The target was a DUF222 domain-containing protein from Corynebacterium, or possibly one domain of it: MVPMWGQSDGREDGSEVEDILARLSVAEREILTREGESFPRAMLEKEVAAGSDDTEKIARMTAIVGTWLNTNTGSVWEVGPLEDTRYSRRFGVGVARQSDGSFTPLVTAVEDIVSADGNRSDLLDRLQSFAEFDRRQYLKRS

The starting design was an 80-residue minibinder: LSRRNERKVYKVARIFRREIARDAERRGRTVVLRVLESIRESAPNALFAPYKVRLDDGSIARYELTYNIDTGEVTIRRVQ

The site centred on a target strand running through Trp77, Glu78 and Val79. The binder's first strand paired with it through backbone hydrogen bonds, while arginines on the binder's first helix reached toward the target's Gly101. Two acidic target residues, Glu18 and Glu78, formed salt bridges with binder arginines. All structures here were predicted, and every outcome came from comparing computed interfaces, with nothing measured.

The first variant combined Val35→Glu and Leu36→Arg on the binder's first strand. Val35 had rested against the target's Val79, and Leu36 had shared a backbone hydrogen bond with that residue. The variant ranked about level with the starting design and was not kept. Arg36 preserved the backbone bond and added a salt bridge to the target's Glu78, while Glu35 only grazed the surface. A gain at one position may have offset a loss at the other.

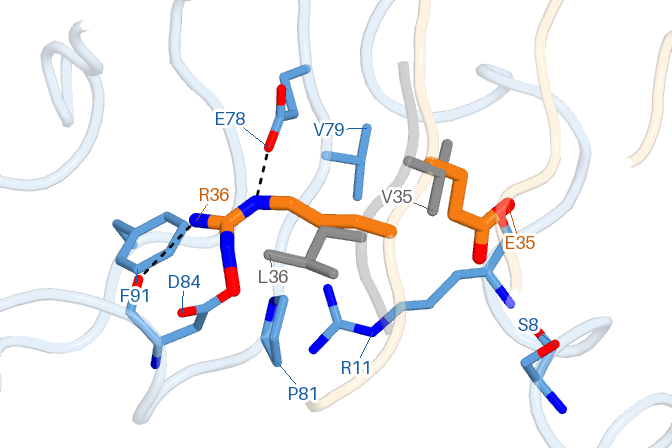
Leu36→Arg and Val35→Glu, with old side chains in gray, new ones in orange and target residues, including Glu78, Val79 and Pro81, in blue. These views use one predicted model apiece and draw its polar contacts as dashes; the text goes by what most predictions agree on, which may be fewer bonds.

Arg40→Glu reversed a charge on the binder's second strand, at a position with no stable target contact. The ranking hardly moved, and the substitution was dropped. Glu40 found no partner either, and new contacts elsewhere, with the target's Ser102 and Tyr87, brought no evident benefit.

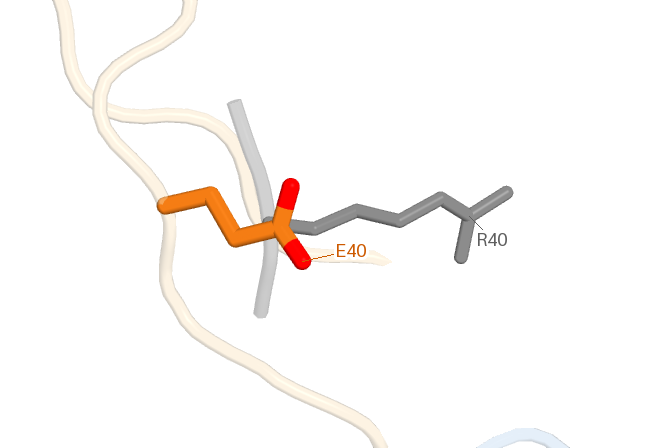
Arg40→Glu, with no target residue near enough to be shown.

Leu36→Phe put an aromatic ring where the binder's backbone bonded to the target's Val79. This was expected to hurt. The variant could not be placed reliably on the target, so its contacts were unknown, but a rigid ring may fit poorly beside the paired strands.

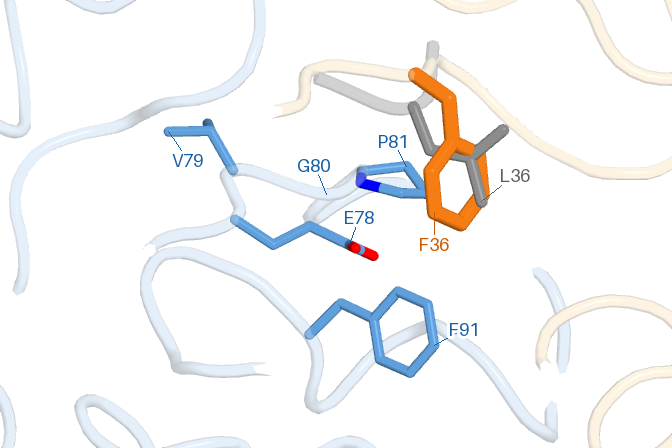
Leu36→Phe beside the target's Glu78, Val79, Gly80 and Pro81.

Leu1→Met changed the binder's first residue, which had no lasting contact with the target. The variant scored about the same as the starting design and was set aside. The binder shifted in the model, but Met1 remained just as unengaged.

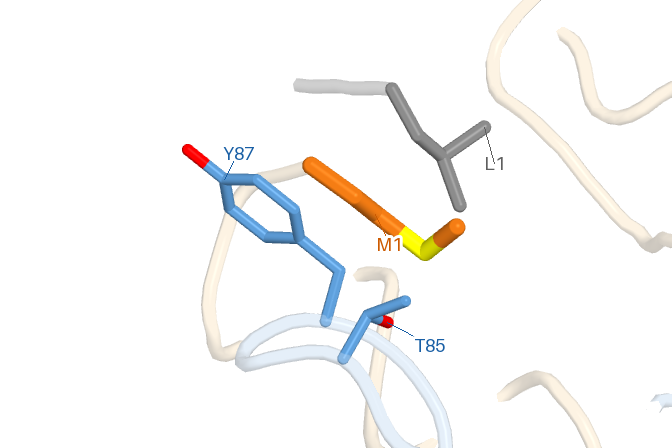
Leu1→Met with the target's Thr85 and Tyr87.

Glu6→Gln and Leu33→Ala came together. Glu6, on the binder's first helix, had no steady partner, whereas Leu33, on its first strand, nestled against the target's Gly14, Val17 and Trp77. The result was expected to be a weaker binder, and no dependable arrangement of the complex emerged. Alanine probably left that hydrophobic patch poorly covered, though the two substitutions were not separated.

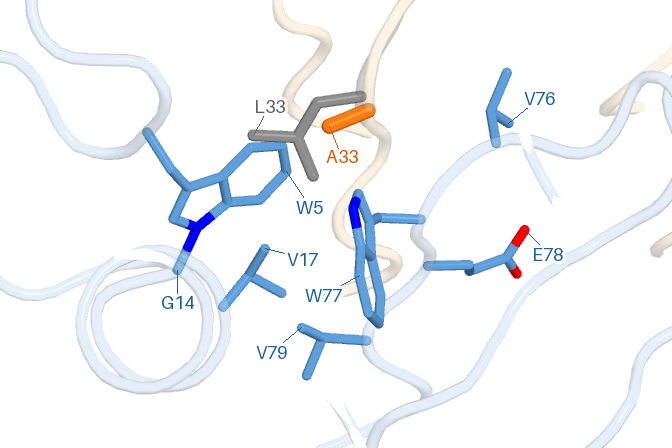
Leu33→Ala among the target's Gly14, Val17 and Trp77.

Leu36→Tyr again replaced the binder leucine whose backbone paired with the target's Val79. It scored below the starting design, and its position on the target was uncertain. Both phenylalanine and tyrosine had now hurt, while the variant with long, flexible arginine had held level, suggesting that the trouble lay in ring shape more than length.

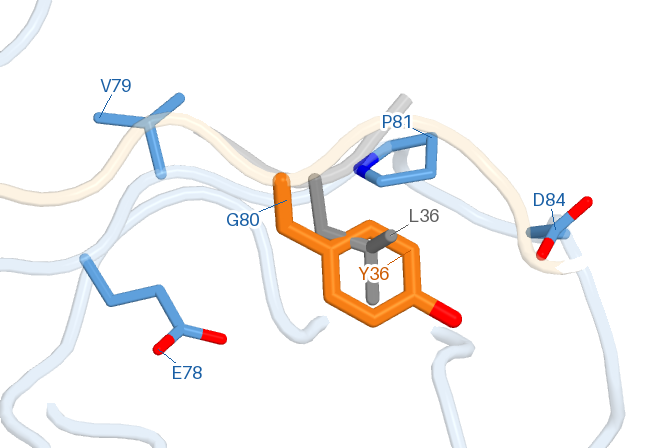
Leu36→Tyr near the target's Glu78, Val79, Pro81 and Asp84.

Arg18→Tyr altered a residue on the binder's first helix that made no consistent contact. It was expected to make little difference and was not retained. Tyr18 also stayed out of the interface, which probably explains the indifference, although the binder's Arg14 picked up a contact with the target's Ser102.

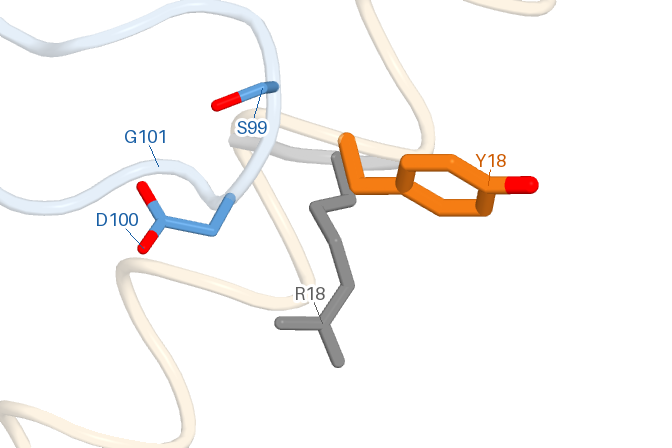
Arg18→Tyr with the target's Ser99, Asp100 and Gly101.

Glu37→Met changed the loop just after the binder's first strand, where glutamate had leaned on the target's Gly10. The variant ranked higher and became the best design so far. The binder shifted, and Met37 lay against the target's Glu12 and Leu82 while making backbone hydrogen bonds with Leu82 and Glu83. The binder's Val35 and Leu36 also engaged Leu82, and its Ile39 gained a backbone hydrogen bond to the target's Thr85. Swapping a negative charge for a flexible, nonpolar side chain likely let the loop settle closer to this acidic surface.

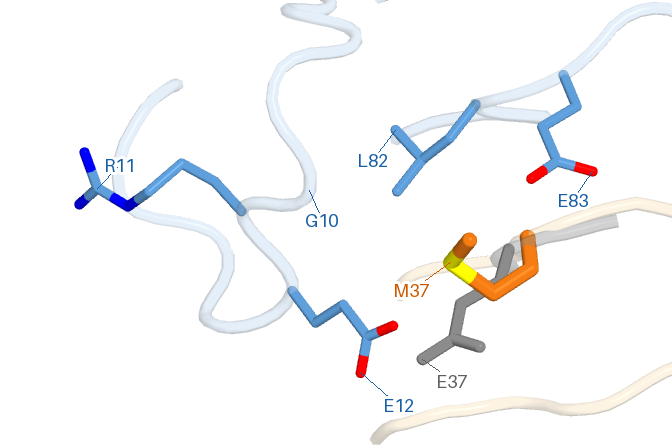
Glu37→Met beside the target's Gly10, Glu12, Leu82 and Glu83.

With Met37 in place, Leu33→Asp introduced a charge where the binder met the target's Gly14, Val17 and Trp77. It ranked far lower, and the prediction gave no trustworthy placement. A short, charged side chain is costly to bury and probably could not replace leucine against valine and tryptophan.

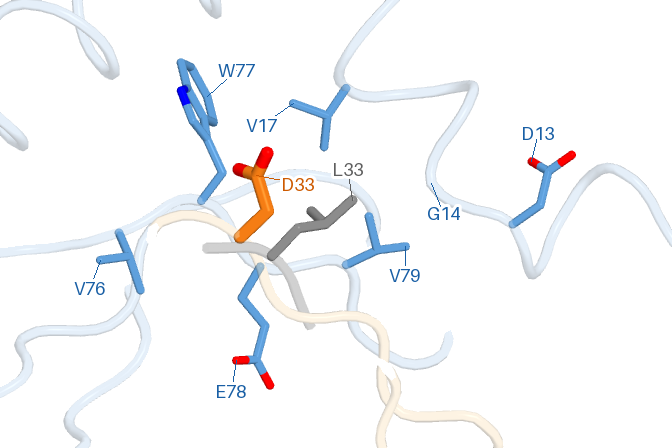
Leu33→Asp among the target's Asp13, Gly14, Val17 and Trp77.

The next variant paired Tyr10→Trp on the binder's first helix with Lys52→Asn on its third strand. Tyr10 had no regular contact, while Lys52 lay along the target's Glu12 and Asp13 and hydrogen-bonded to the Glu12 backbone. This was expected to be a stronger binder, and both substitutions were carried forward. Trp10 reached the target's Phe91, and Asn52 kept the hydrogen bond without lysine's packing. Elsewhere, the binder's Glu6 and Ser38 engaged the target's Arg86 and Glu83, respectively, while its Val35 and Ile39 lost some contacts. This comparison alone could not show which substitution helped.

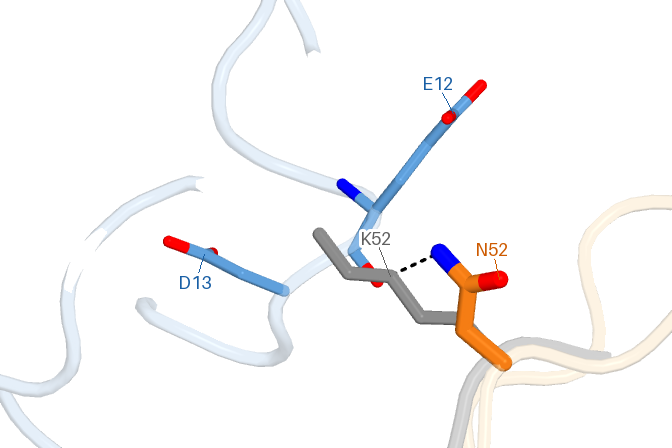
Lys52→Asn next to the target's Glu12 and Asp13.

Arg14→Glu reversed a charge on the binder's first helix. The arginine had formed a salt bridge with the target's Asp100, hydrogen-bonded to its backbone and touched Gly101 and Ser102. The variant scored far below the best design so far, with no convincing bound arrangement. Glutamate cannot donate those hydrogen bonds and was probably repelled by Asp100.

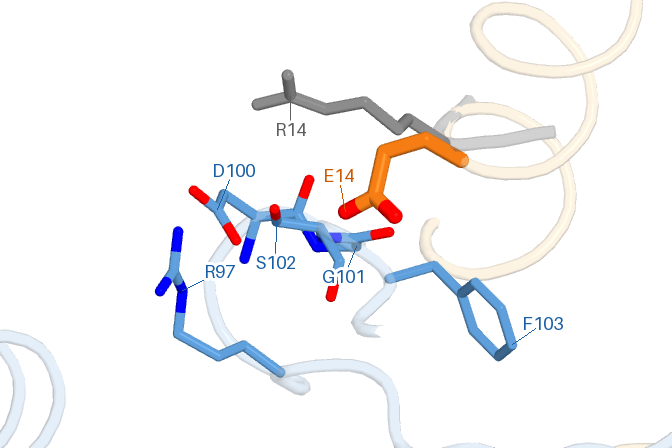
Arg14→Glu, laid onto the earlier design's pose, with the target's Asp100, Gly101 and Ser102.

Asn5→Trp and Leu33→Tyr added two aromatic residues to the binder. Asn5, on the first helix, had no stable contact, and Leu33 covered the target's Gly14, Val17 and Trp77. The pair was expected to hurt badly. Trp5 found no partner, while Tyr33 still reached the patch and added hydrogen bonds to the target's Asp13 backbone and Glu18. However, the binder shifted, and its helix lost contacts with the target's Phe91, Phe103 and Asp100. The larger ring may have displaced it, although Trp5 could have contributed.

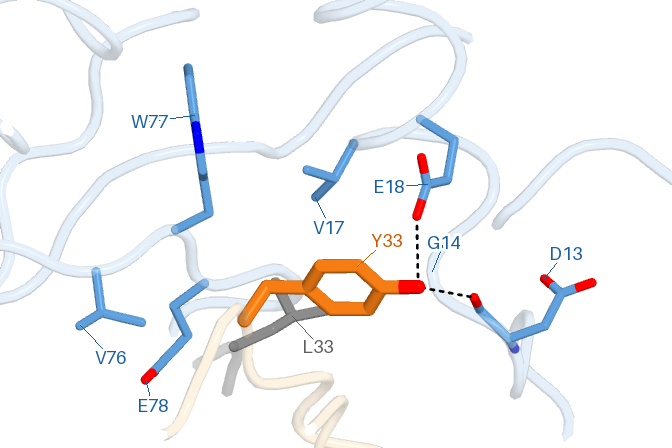
Leu33→Tyr with the target's Asp13, Val17, Glu18 and Trp77.

Glu6→Lys was tried with Ser38→Leu. The binder's Glu6 had formed a salt bridge with the target's Arg86 and touched Tyr87, while loop residue Ser38 sat against the target's Glu83. This variant ranked much lower. Both new side chains merely brushed the target, and the helix lost packing against the target's Phe91 and Asp100. Breaking the salt bridge and crowding the loop were both plausible causes.

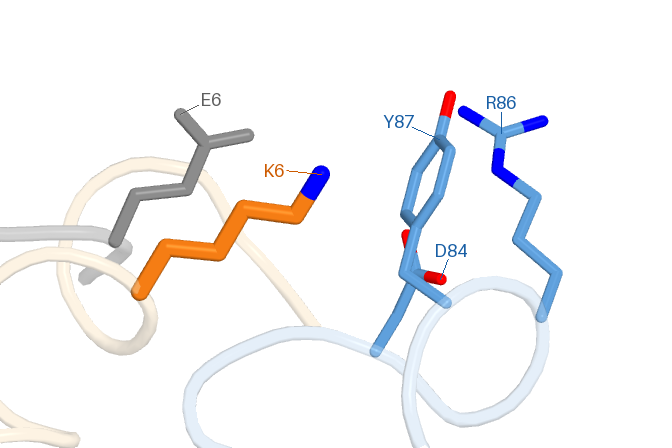
Glu6→Lys near the target's Asp84, Arg86 and Tyr87.

Trp10→Tyr restored the binder's original residue where tryptophan had touched the target's Phe91. It scored above the best design so far and took its place. Tyr10 made no persistent contact, so its interactions did not explain the gain. The design now differed from the earlier Met37 variant only by Asn52, pointing to Lys52→Asn as the useful half of that pair.

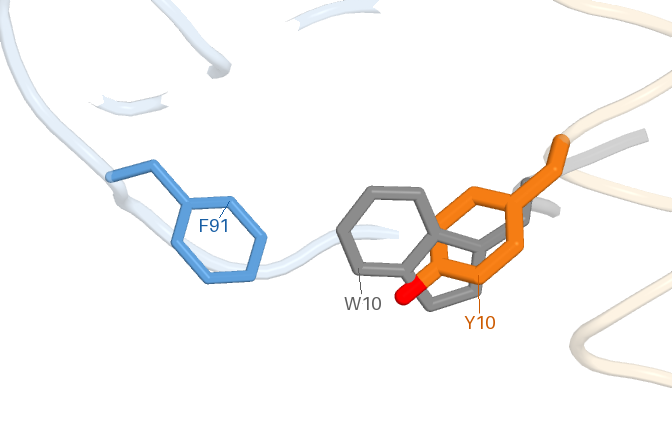
Trp10→Tyr with the target's Phe91.

Val9→Trp and Arg34→Lys changed the binder's first helix and first strand. Val9 had rested on the target's Tyr87. Arg34 had touched the target's Val76, formed a salt bridge with Glu78 and made backbone bonds with Trp77 and Val79. The result was expected to be a much weaker binder. Lys34 kept the salt bridge and backbone bonds but lost Val76, and Trp9 left Tyr87, only skimming the target's Pro81. Contacts with the target's Ala96 and Gly14 also went. Poorer packing was the likely cause, and either substitution could have been responsible.

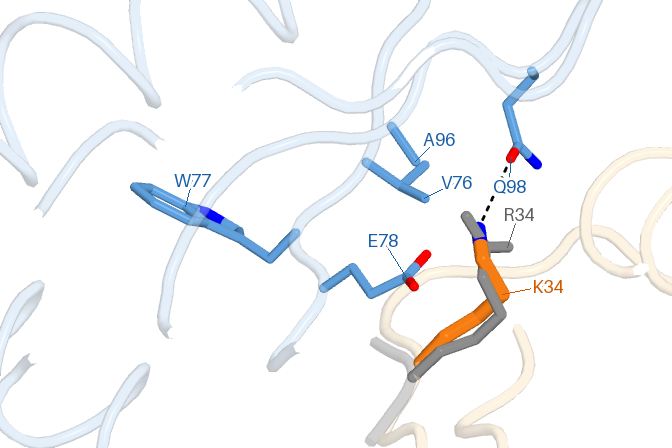
Arg34→Lys beside the target's Val76, Trp77 and Glu78.

Met37→Glu returned the original acid to the binder's loop, where methionine had engaged the target's Glu12, Leu82 and Glu83. It ranked far lower, and the complex could not be modelled with confidence. This agreed with the earlier swap in the opposite direction, suggesting that a negative charge suited these acidic surroundings poorly.

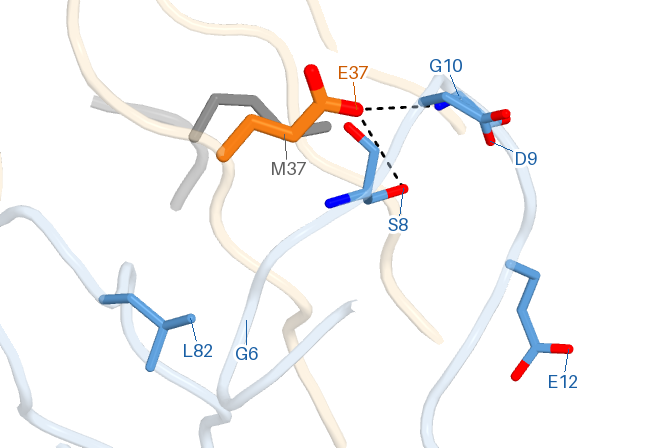
Met37→Glu near the target's Asp9, Gly10, Glu12 and Leu82.

Arg17→Tyr replaced a binder helix residue that had formed a salt bridge with the target's Glu78, lain against Ala96 and Gly101, and hydrogen-bonded to the Gly101 backbone. It was expected to hurt greatly, and no reliable placement was found. Neutral tyrosine presumably could not supply arginine's combination of reach and charge.

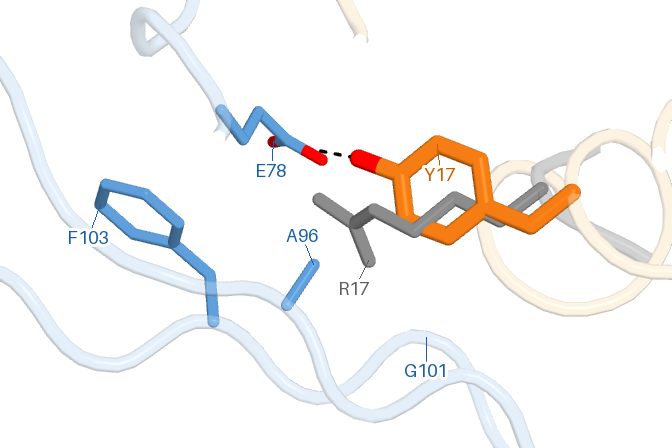
Arg17→Tyr with the target's Glu78, Ala96, Gly101 and Phe103.

Arg17→Trp put a larger ring in place of the same link to the target's Glu78, Ala96 and Gly101. It scored far below the best design so far. Trp17 touched the target's Val76, Gln98 and Gly101 and hydrogen-bonded to the backbone of Arg97 and Gln98. Those contacts apparently could not make up for the missing salt bridge.

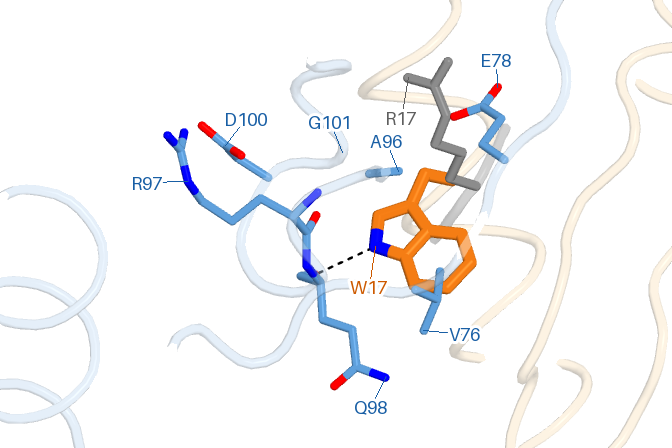
Arg17→Trp among the target's Val76, Glu78, Arg97, Gln98 and Gly101.

The best design overall carried Glu37→Met and Lys52→Asn, had a confidently predicted interface and ranked far higher than the start: LSRRNERKVYKVARIFRREIARDAERRGRTVVLRVLMSIRESAPNALFAPYNVRLDDGSIARYELTYNIDTGEVTIRRVQ

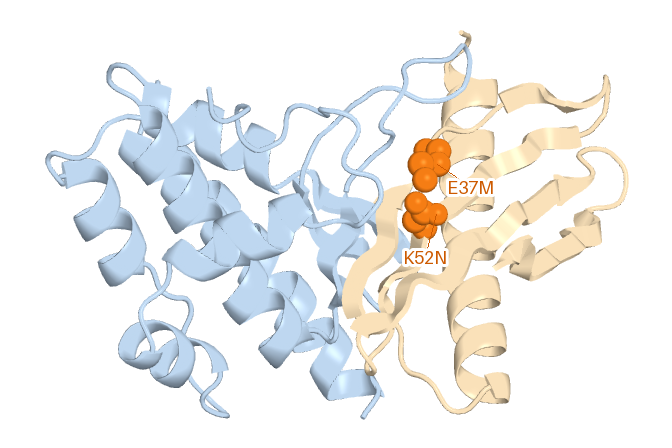
The final complex, with the target in pale blue, the binder in pale orange and the Glu37→Met and Lys52→Asn side chains as orange spheres.

Against this target, the predictions favored a binder whose backbone, between positions 34 and 39, paired with the target's Trp77 and Val79 and continued along its loop from Leu82 to Ser88. They preferred leucine at binder position 33, against the target's Val17 and Trp77, and nonpolar methionine at 37, against its Leu82. Binder arginines at 14 and 17 served the target's Asp100 loop and Glu78, and those at 34, 54 and 62 supplied further salt bridges. Small, neutral asparagine was favored over lysine at 52, though the contacts left the reason unclear. The binder's Val9, Ile39, Glu41 and Leu47 gathered around the target's Tyr87, but none was tested alone.

The predictions argued against acids at binder positions 14, 33 and 37 and aromatic rings at 17 and 36. Less certainly, since the evidence came from paired substitutions, they also discouraged shrinking or enlarging Leu33. Extra contacts from a large ring were no guarantee of stronger predicted binding.